Interviewer: The target is the sulfur carrier subunit of molybdopterin synthase from Actinomycetes, or possibly one domain of it. The site is a helical face with neighbouring strand and loop residues, and the binder is an antibody Fv.

The target sequence is: MQVIRVHYWAAARSAAGVAEEDVDVPGPVTLADLRADLVRRHPESDRLADVIKVCSVVIGDRPVSSSDPGSVLVEPGDTVEFLPPFAGG

The starting design is: VH: QVQLVQSGAEVKKPGASVKVSCKGSGYTFTNYYMHWVRQAPGQRLEWIGEIDVKRGAKKYNQKFKGRVTLTVDISASTAYMELSSLRSEDTAVYYCARDEPFGEIYFDIWGQGTLVTVSS VL: DVVMTQSPLSLPVTPGEPASISCRSSQSPEWAGLYNYLNWYLQKPGQSPQLLIYGISNRFSGVPDRFSGSGSGTDFTLKISRVEAEDVGVYYCMQVGVKTDTFGQGTKVEIK

Backbone model:
Amino acid sequence: MQVIRVHYWAAARSAAGVAEEDVDVPGPVTLADLRADLVRRHPESDRLADVIKVCSVVIGDRPVSSSDPGSVLVEPGDTVEFLPPFAGG
Amino acid sequence: QVQLVQSGAEVKKPGASVKVSCKGSGYTFTNYYMHWVRQAPGQRLEWIGEIDVKRGAKKYNQKFKGRVTLTVDISASTAYMELSSLRSEDTAVYYCARDEPFGEIYFDIWGQGTLVTVSS
Amino acid sequence: DVVMTQSPLSLPVTPGEPASISCRSSQSPEWAGLYNYLNWYLQKPGQSPQLLIYGISNRFSGVPDRFSGSGSGTDFTLKISRVEAEDVGVYYCMQVGVKTDTFGQGTKVEIK
Repeated sequence: MQVIRVHYWAAARSAAGVAEEDVDVPGPVTLADLRADLVRRHPESDRLADVIKVCSVVIGDRPVSSSDPGSVLVEPGDTVEFLPPFAGG
Repeated sequence: QVQLVQSGAEVKKPGASVKVSCKGSGYTFTNYYMHWVRQAPGQRLEWIGEIDVKRGAKKYNQKFKGRVTLTVDISASTAYMELSSLRSEDTAVYYCARDEPFGEIYFDIWGQGTLVTVSS
Repeated sequence: DVVMTQSPLSLPVTPGEPASISCRSSQSPEWAGLYNYLNWYLQKPGQSPQLLIYGISNRFSGVPDRFSGSGSGTDFTLKISRVEAEDVGVYYCMQVGVKTDTFGQGTKVEIK
């Protein structure tokens, strides 16, 4: 199994209950599939689904600019950062 | 051949518990979620819950709050559903069904069903 | 809680004719705002359910192309272009929810 590392920041961290986790993947996956799997892994969270869908995403050092997470590919070995919007911003 | 084979029919009295088993074969047991679904006579299918076989995380239909427990024995490739404090309305056929983790969520393989009859 | 409502509940058909089954959800099946998890299952007499359609419109492997799914929002449809005798049974729509998966009441398709 190959691995994607996920980091949660701010409200996403609070919602997930952890700062980071590793996700075993069969190969490249879409960002949409990754987000769905992350929500499924945290069934006790009432908030993660709502928070994660409004997060900005960074893969490695590249911010994701696409509004369609089904078109964004995440490779094994990548680190994915979920950054919820800031109030003033 | 991918199969889910369930334990045999059970007859129970109200207040008792039942534990239904579901043995998976022909696939890597830990790569799939296991779901449980029941069907009372003449009624719709009703989802009971799921267990992530690899991680042990569980999700339950709130209707069964506190009465259902899902477990797995990975070395035996077997999932279990235990339902306690049985009532006559728990009479149903109980199915296990697997679902591939990651991405699409659907039940591709079902067990043959286990009839549980609860009668005085 | 999500409520899934199927129509009709009983559907007598003549072989060779088309059939259409409606499924309405009380909430959009956009699971966590990420996917539309709306599936169709067939339970033939005396058998376990079997998957026909997943993700609204995707035919599962081995399912004949006379079966098609469509829909959006809260309204979904399963169509059988030409009903065959082997298609009898109860058809269920199912929505995957964040906390609970929910089946419709079922639509019994039988030969008239």

Designer: Every structure and outcome here is computed, with binding effects predicted from modelled interfaces and never measured. H: and L: mark the binder's heavy and light chains, and residues without a prefix are the target's. Numbering runs sequentially along each chain.

Interviewer: How does the starting design sit on the target?

Designer: The heavy chain surrounds Arg40: H:Glu50 and H:Asp99 form salt bridges to it, H:His35 makes a hydrogen bond, and H:Tyr33 and H:Ile105 rest against it. H:Phe102 covers a patch including Val23, Val25 and Val29. The light chain's CDR-L1 lies along the helical face, and L:Lys99 pairs with Asp46. This design is the reference until a variant is predicted to improve on it.

Interviewer: The first round is H:Gly103Arg, in CDR-H3. What happens?

Designer: The variant is expected to be a stronger binder and becomes the reference. Glycine and arginine both only graze Asp33, and H:Phe102 loses its contact with Leu34, so the contacts do not explain the gain.

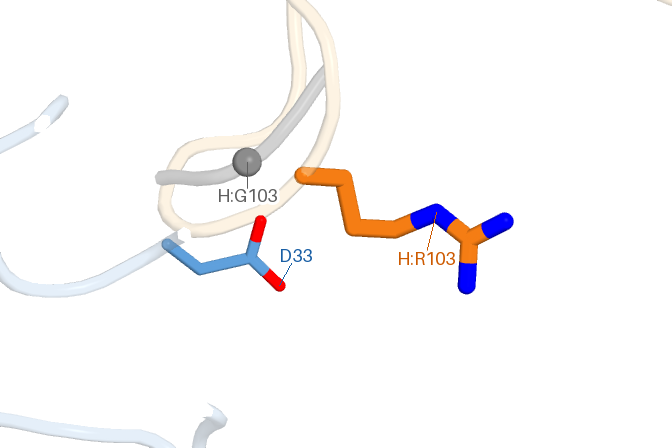
H:Gly103Arg beside Asp33, with the old residue in gray, the new side chain in orange and the target in blue. Here and below, any dashes link polar atoms that lie close in one sampled model; the text goes by what most predictions agree on, which may be fewer bonds.

Interviewer: What about H:Arg55Phe in CDR-H2, with L:Val98Lys and L:Lys99Gly in CDR-L3?

Designer: A much weaker binder is expected, so the reference stays. In the reference, H:Arg55 lies against Arg41 despite their shared charge, L:Val98 touches Val39, and L:Lys99 pairs with Asp46. The variant cannot be placed reliably. Removing a salt bridge and putting a charge beside a valine could both hurt, but neither change is isolated.

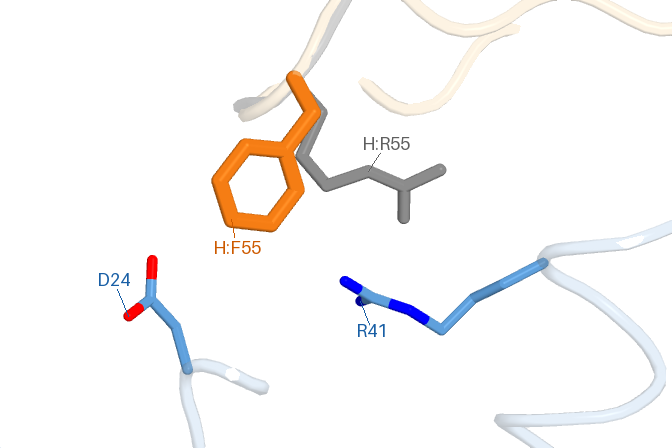
H:Arg55Phe near Asp24 and Arg41, with the variant laid onto the earlier design's pose.

Interviewer: How do H:Phe29Ser, H:Arg103Gly and L:Trp31Tyr fare together?

Designer: They are expected to give a weaker binder and are dropped. Neither residue at H:29 holds a target contact, and tyrosine at L:31 meets Val39 as tryptophan does. H:Phe102 regains Leu34 but loses Pro26, while L:Ala32 leaves Ala49. Undoing the first round's substitution plausibly contributes.

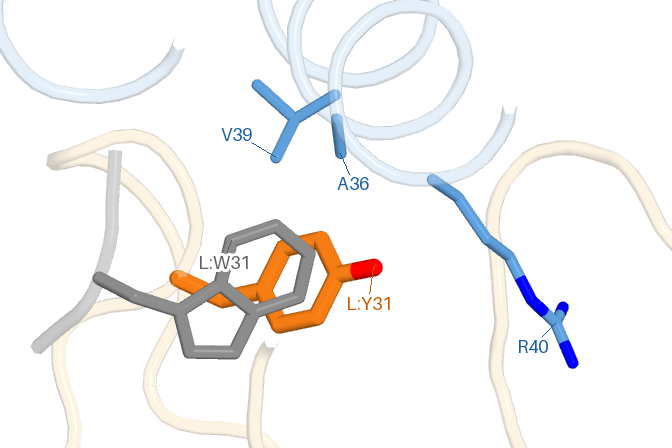
L:Trp31Tyr with Ala36, Val39 and Arg40.

Interviewer: And H:Tyr33Gln in CDR-H1 with H:Pro101Asp in CDR-H3?

Designer: That design is expected to be a far weaker binder, and it is set aside. The tyrosine lies against Arg40 and the proline brushes Asp37, but their replacements have no dependable placement. My inference is that Arg40 misses the ring, that the new aspartate repels Asp37, or both.

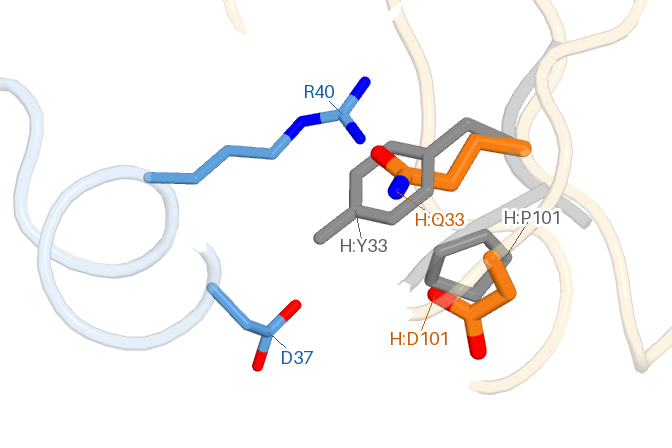
H:Tyr33Gln and H:Pro101Asp near Asp37 and Arg40, with the variant laid onto the earlier design's pose.

Interviewer: What does H:Tyr33Met do alone?

Designer: It is expected to make a much weaker binder, so tyrosine stays. No trustworthy pose emerges to show what replaces the contact with Arg40. Methionine is hydrophobic but flexible, and like glutamine it has no ring. That suggests Arg40 prefers a broad, flat neighbour here.

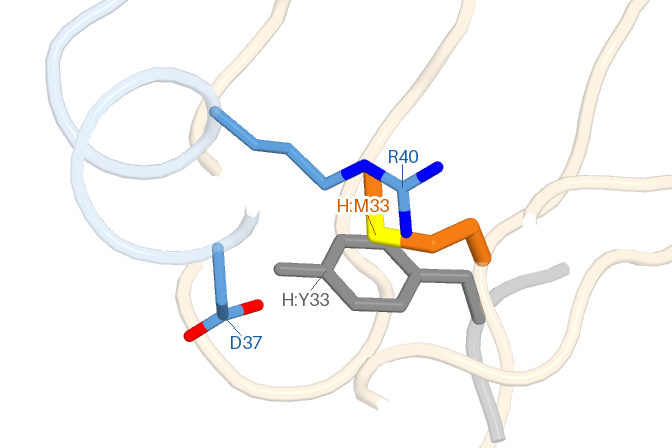
H:Tyr33Met with Asp37 and Arg40.

Interviewer: This round combines H:His35Tyr, H:Arg103Met and L:Leu34Tyr. What is the prediction?

Designer: A far weaker binder is expected, and none of them is kept. In the reference, H:His35 hydrogen-bonds to Arg40, H:Arg103 grazes Asp33, and L:Leu34 sits against Arg35 and Ala36. The larger tyrosines may crowd the helix, but the variant's placement is too uncertain to tell.

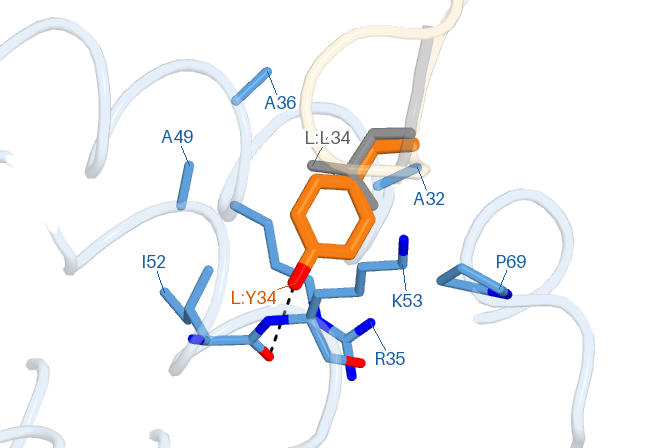
L:Leu34Tyr with Ala32, Arg35, Ala36, Ala49, Ile52, Lys53 and Pro69.

Interviewer: What comes of H:Lys54Glu, in CDR-H2?

Designer: The result is expected to be a weaker binder, leaving the reference unchanged. Lysine rests against Asp24, whereas glutamate finds no lasting contact, and L:Tyr35 also slips off Ala36. Repulsion between the glutamate and Asp24 is a likely reason.

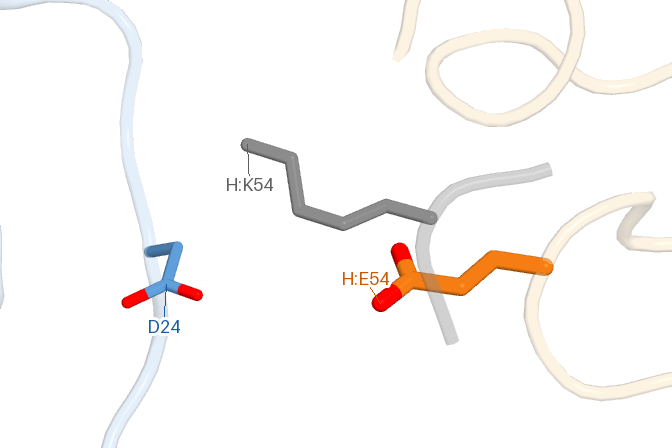
H:Lys54Glu beside Asp24.

Interviewer: How about H:Ile105Tyr with L:Trp31Ile?

Designer: This pair is expected to yield a weaker binder and is not carried forward. H:Ile105 flanks Arg40 and L:Trp31 covers Val39, while the new contacts cannot be assigned with confidence. Extra bulk at the former position or lost coverage at the latter could be responsible.

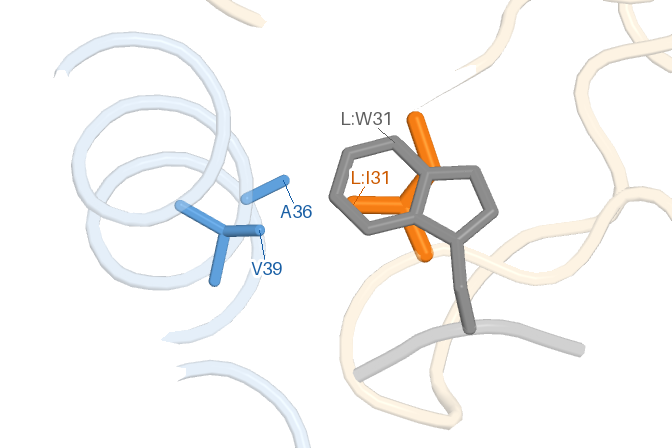
L:Trp31Ile with Ala36 and Val39.

Interviewer: And H:Asp99Met with L:Ala32Leu?

Designer: The expectation is a much weaker binder, so the reference holds. H:Asp99 forms a salt bridge with Arg40, and L:Ala32 touches Ala49. The variant has no convincing pose. Uncharged methionine cannot keep that bridge, although the larger leucine may also contribute.

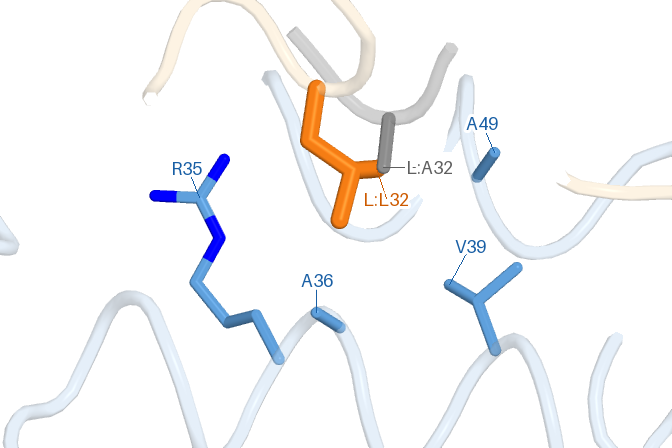
L:Ala32Leu with Arg35, Ala36, Val39 and Ala49.

Interviewer: What follows from H:Lys58Ala and H:Pro101Arg?

Designer: Together they are expected to make a stronger binder, which becomes the reference. Where proline only brushes Asp37, arginine forms a salt bridge with it, though it also approaches the positive Arg41. Neither lysine nor alanine at H:58 keeps in touch with the target. The new bridge is the likeliest explanation, but the substitutions are not separated.

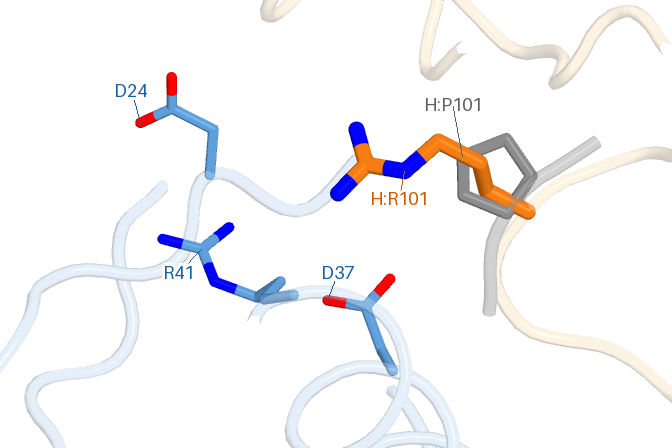
H:Pro101Arg with Asp24, Asp37 and Arg41.

Interviewer: Now take H:Arg55Phe, L:Ala32Leu and L:Tyr35Phe. How do they compare?

Designer: That variant is expected to be a far weaker binder and is dropped. H:Phe55 still meets Arg41, without the like charge. L:Leu32 turns alanine's glancing contacts into packing against Arg35, Ala36, Val39 and Ala49, plus a backbone hydrogen bond to Arg35. Elsewhere, H:Ala57 reaches Pro43 and L:Val98 reaches Ala49. However, L:Phe35, lacking the hydroxyl, keeps Ala32 but loses both its hydrogen bond and its packing with Asp33. That loss may matter, though any of the substitutions could be at fault. Added contacts do not guarantee a better prediction.

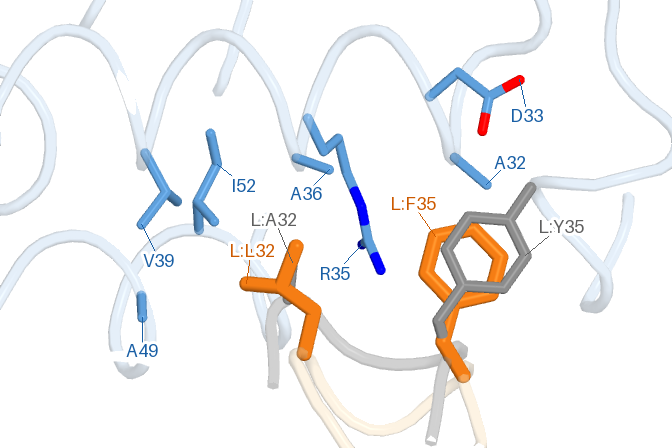
L:Ala32Leu and L:Tyr35Phe with the target's Ala32, Asp33, Arg35, Ala36, Val39, Ala49 and Ile52.

Interviewer: What does H:Asp99Met do by itself?

Designer: Even alone, it is expected to produce a much weaker binder, so aspartate stays. The salt bridge to Arg40 dwindles to a faint contact. H:Tyr33 and H:Ile105 also lose Arg40, and H:Phe102 loses Val23. I infer that this charge pair holds the arginine where its other neighbours can pack around it.

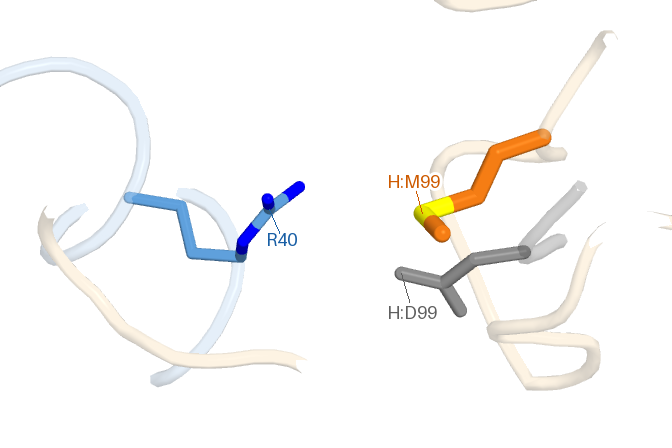
H:Asp99Met beside Arg40.

Interviewer: What about H:Tyr33His, H:Glu50Tyr and H:Arg103Ser?

Designer: A far weaker binder is expected, and the reference stands. The substitutions replace the tyrosine against Arg40, a glutamate bridged to it, and the arginine skimming Asp33. Without a reliable pose the cause is unclear, though the result fits the other replacements of H:Tyr33.

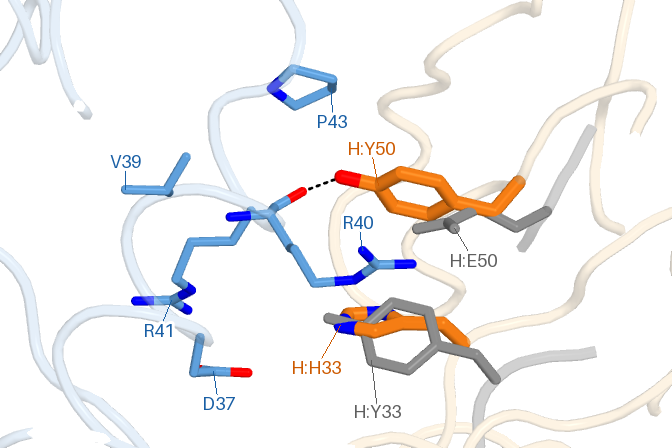
H:Glu50Tyr and H:Tyr33His with Asp37, Val39, Arg40, Arg41 and Pro43.

Interviewer: How does H:Asp52Glu, in CDR-H2, fare?

Designer: It is expected to be about as strong a binder as the reference, and is not adopted. Aspartate has no persistent target contact, and the longer glutamate only just reaches Arg41, apparently too lightly for the opposite charges to help.

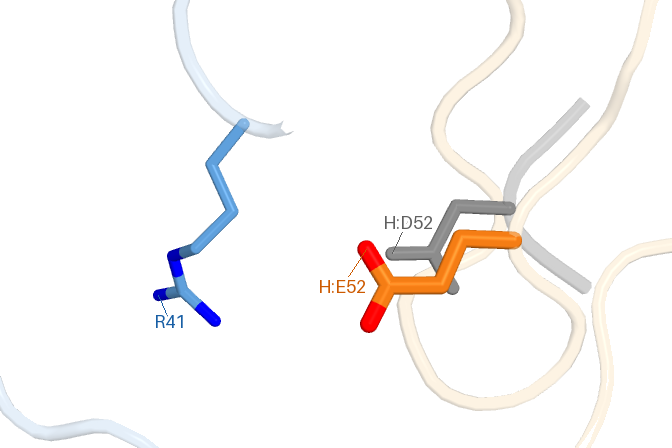
H:Asp52Glu beside Arg41.

Interviewer: And H:Asp52Glu combined with H:Lys54His and L:Gly33Asp?

Designer: This combination is expected to be a stronger binder and becomes the reference. L:Asp33 settles against Lys53, which glycine hardly reaches. H:Lys54, by now salt-bridged to Asp24, gives way to a histidine that simply rests against it. Position H:52, previously out of contact, puts its acid near the negative Asp37. An acid beside Lys53 could be favorable, but no substitution can take sole credit, and the heavy chain's contacts suggest no obvious gain.

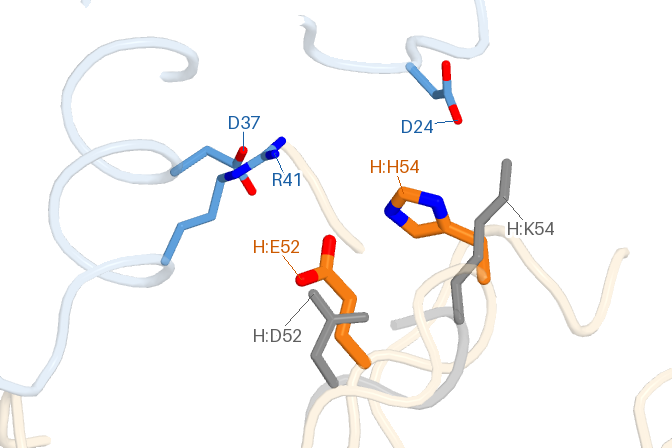
H:Lys54His and H:Asp52Glu with Asp24, Asp37 and Arg41.

Interviewer: What is the effect of H:Arg55Lys?

Designer: Lysine is expected to give a much weaker binder, so arginine stays. Both put a positive charge near Arg41, but only arginine packs against it. The flat ends of arginines can stack despite their charge, so lysine may keep the repulsion without the compensating contact.

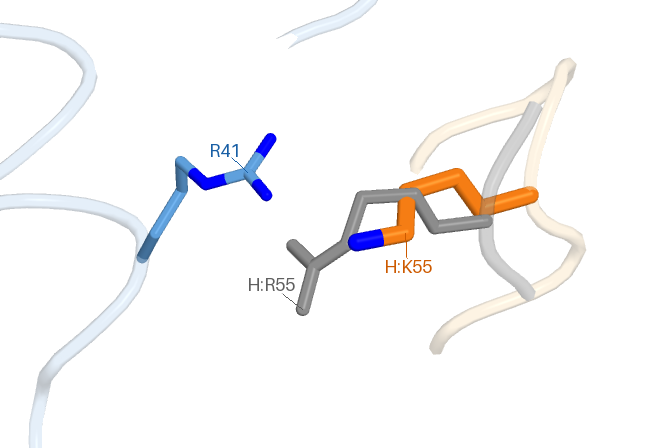
H:Arg55Lys beside Arg41.

Interviewer: What happens with H:Glu50Asp and L:Val98Ile?

Designer: A stronger binder is expected, and both substitutions enter the reference. The shorter H:Asp50 gives up the salt bridge and only skims Arg40, and L:Trp31 loses its contact with that arginine too. L:Ile98 meets Val39 and Pro43, as valine does. Its extra carbon might fill that hydrophobic spot better, but the contacts do not clearly explain the gain.

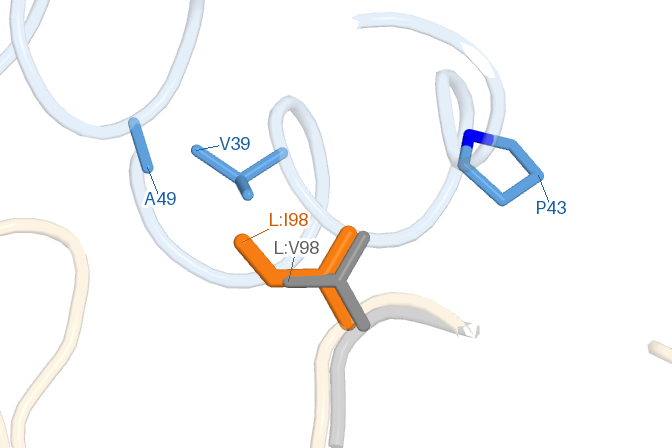
L:Val98Ile with Val39, Pro43 and Ala49.

Interviewer: Which design is best overall?

Designer: That latest reference, which is expected to be a far stronger binder than the start and has a confidently predicted interface. It carries H:Glu50Asp, H:Asp52Glu, H:Lys54His, H:Lys58Ala, H:Pro101Arg, H:Gly103Arg, L:Gly33Asp and L:Val98Ile.

Its sequence is: VH: QVQLVQSGAEVKKPGASVKVSCKGSGYTFTNYYMHWVRQAPGQRLEWIGDIEVHRGAAKYNQKFKGRVTLTVDISASTAYMELSSLRSEDTAVYYCARDERFREIYFDIWGQGTLVTVSS VL: DVVMTQSPLSLPVTPGEPASISCRSSQSPEWADLYNYLNWYLQKPGQSPQLLIYGISNRFSGVPDRFSGSGSGTDFTLKISRVEAEDVGVYYCMQVGIKTDTFGQGTKVEIK

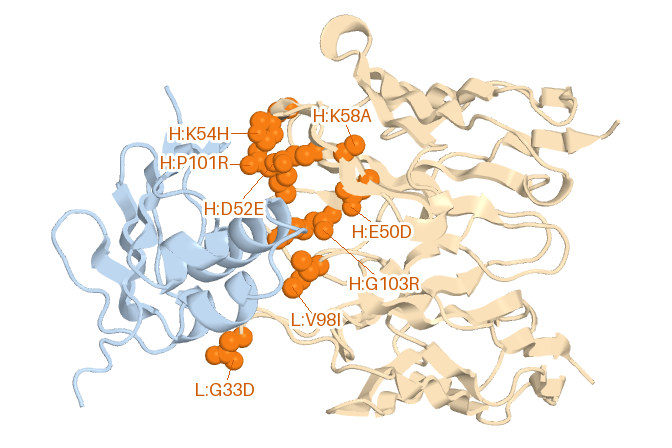
The whole final complex, with the target in pale blue, the binder in pale orange and side chains that differ from the start as orange spheres.

Interviewer: So what does this target want from a binder?

Designer: The predictions favor enclosing Arg40, with an acid at H:99 and tyrosine at H:33, and placing arginine at H:55 against Arg41. Single substitutions support those choices, as well as arginine over glycine at H:103. H:His35 and H:Ile105 complete the enclosure, while the salt bridge from H:50 appears dispensable.

With less direct support, they favor a positive side chain at H:101 for Asp37, an acid at L:33 beside Lys53, a tyrosine hydroxyl at L:35 for Asp33, and lysine at L:99 for Asp46. Hydrophobic cover comes from L:Trp31 and L:Ile98 around Val39, and from H:Phe102, which is never varied, on the valine patch.

They argue against methionine at H:33 or H:99, an acid at H:54 facing Asp24, and treating lysine as interchangeable with arginine at H:55.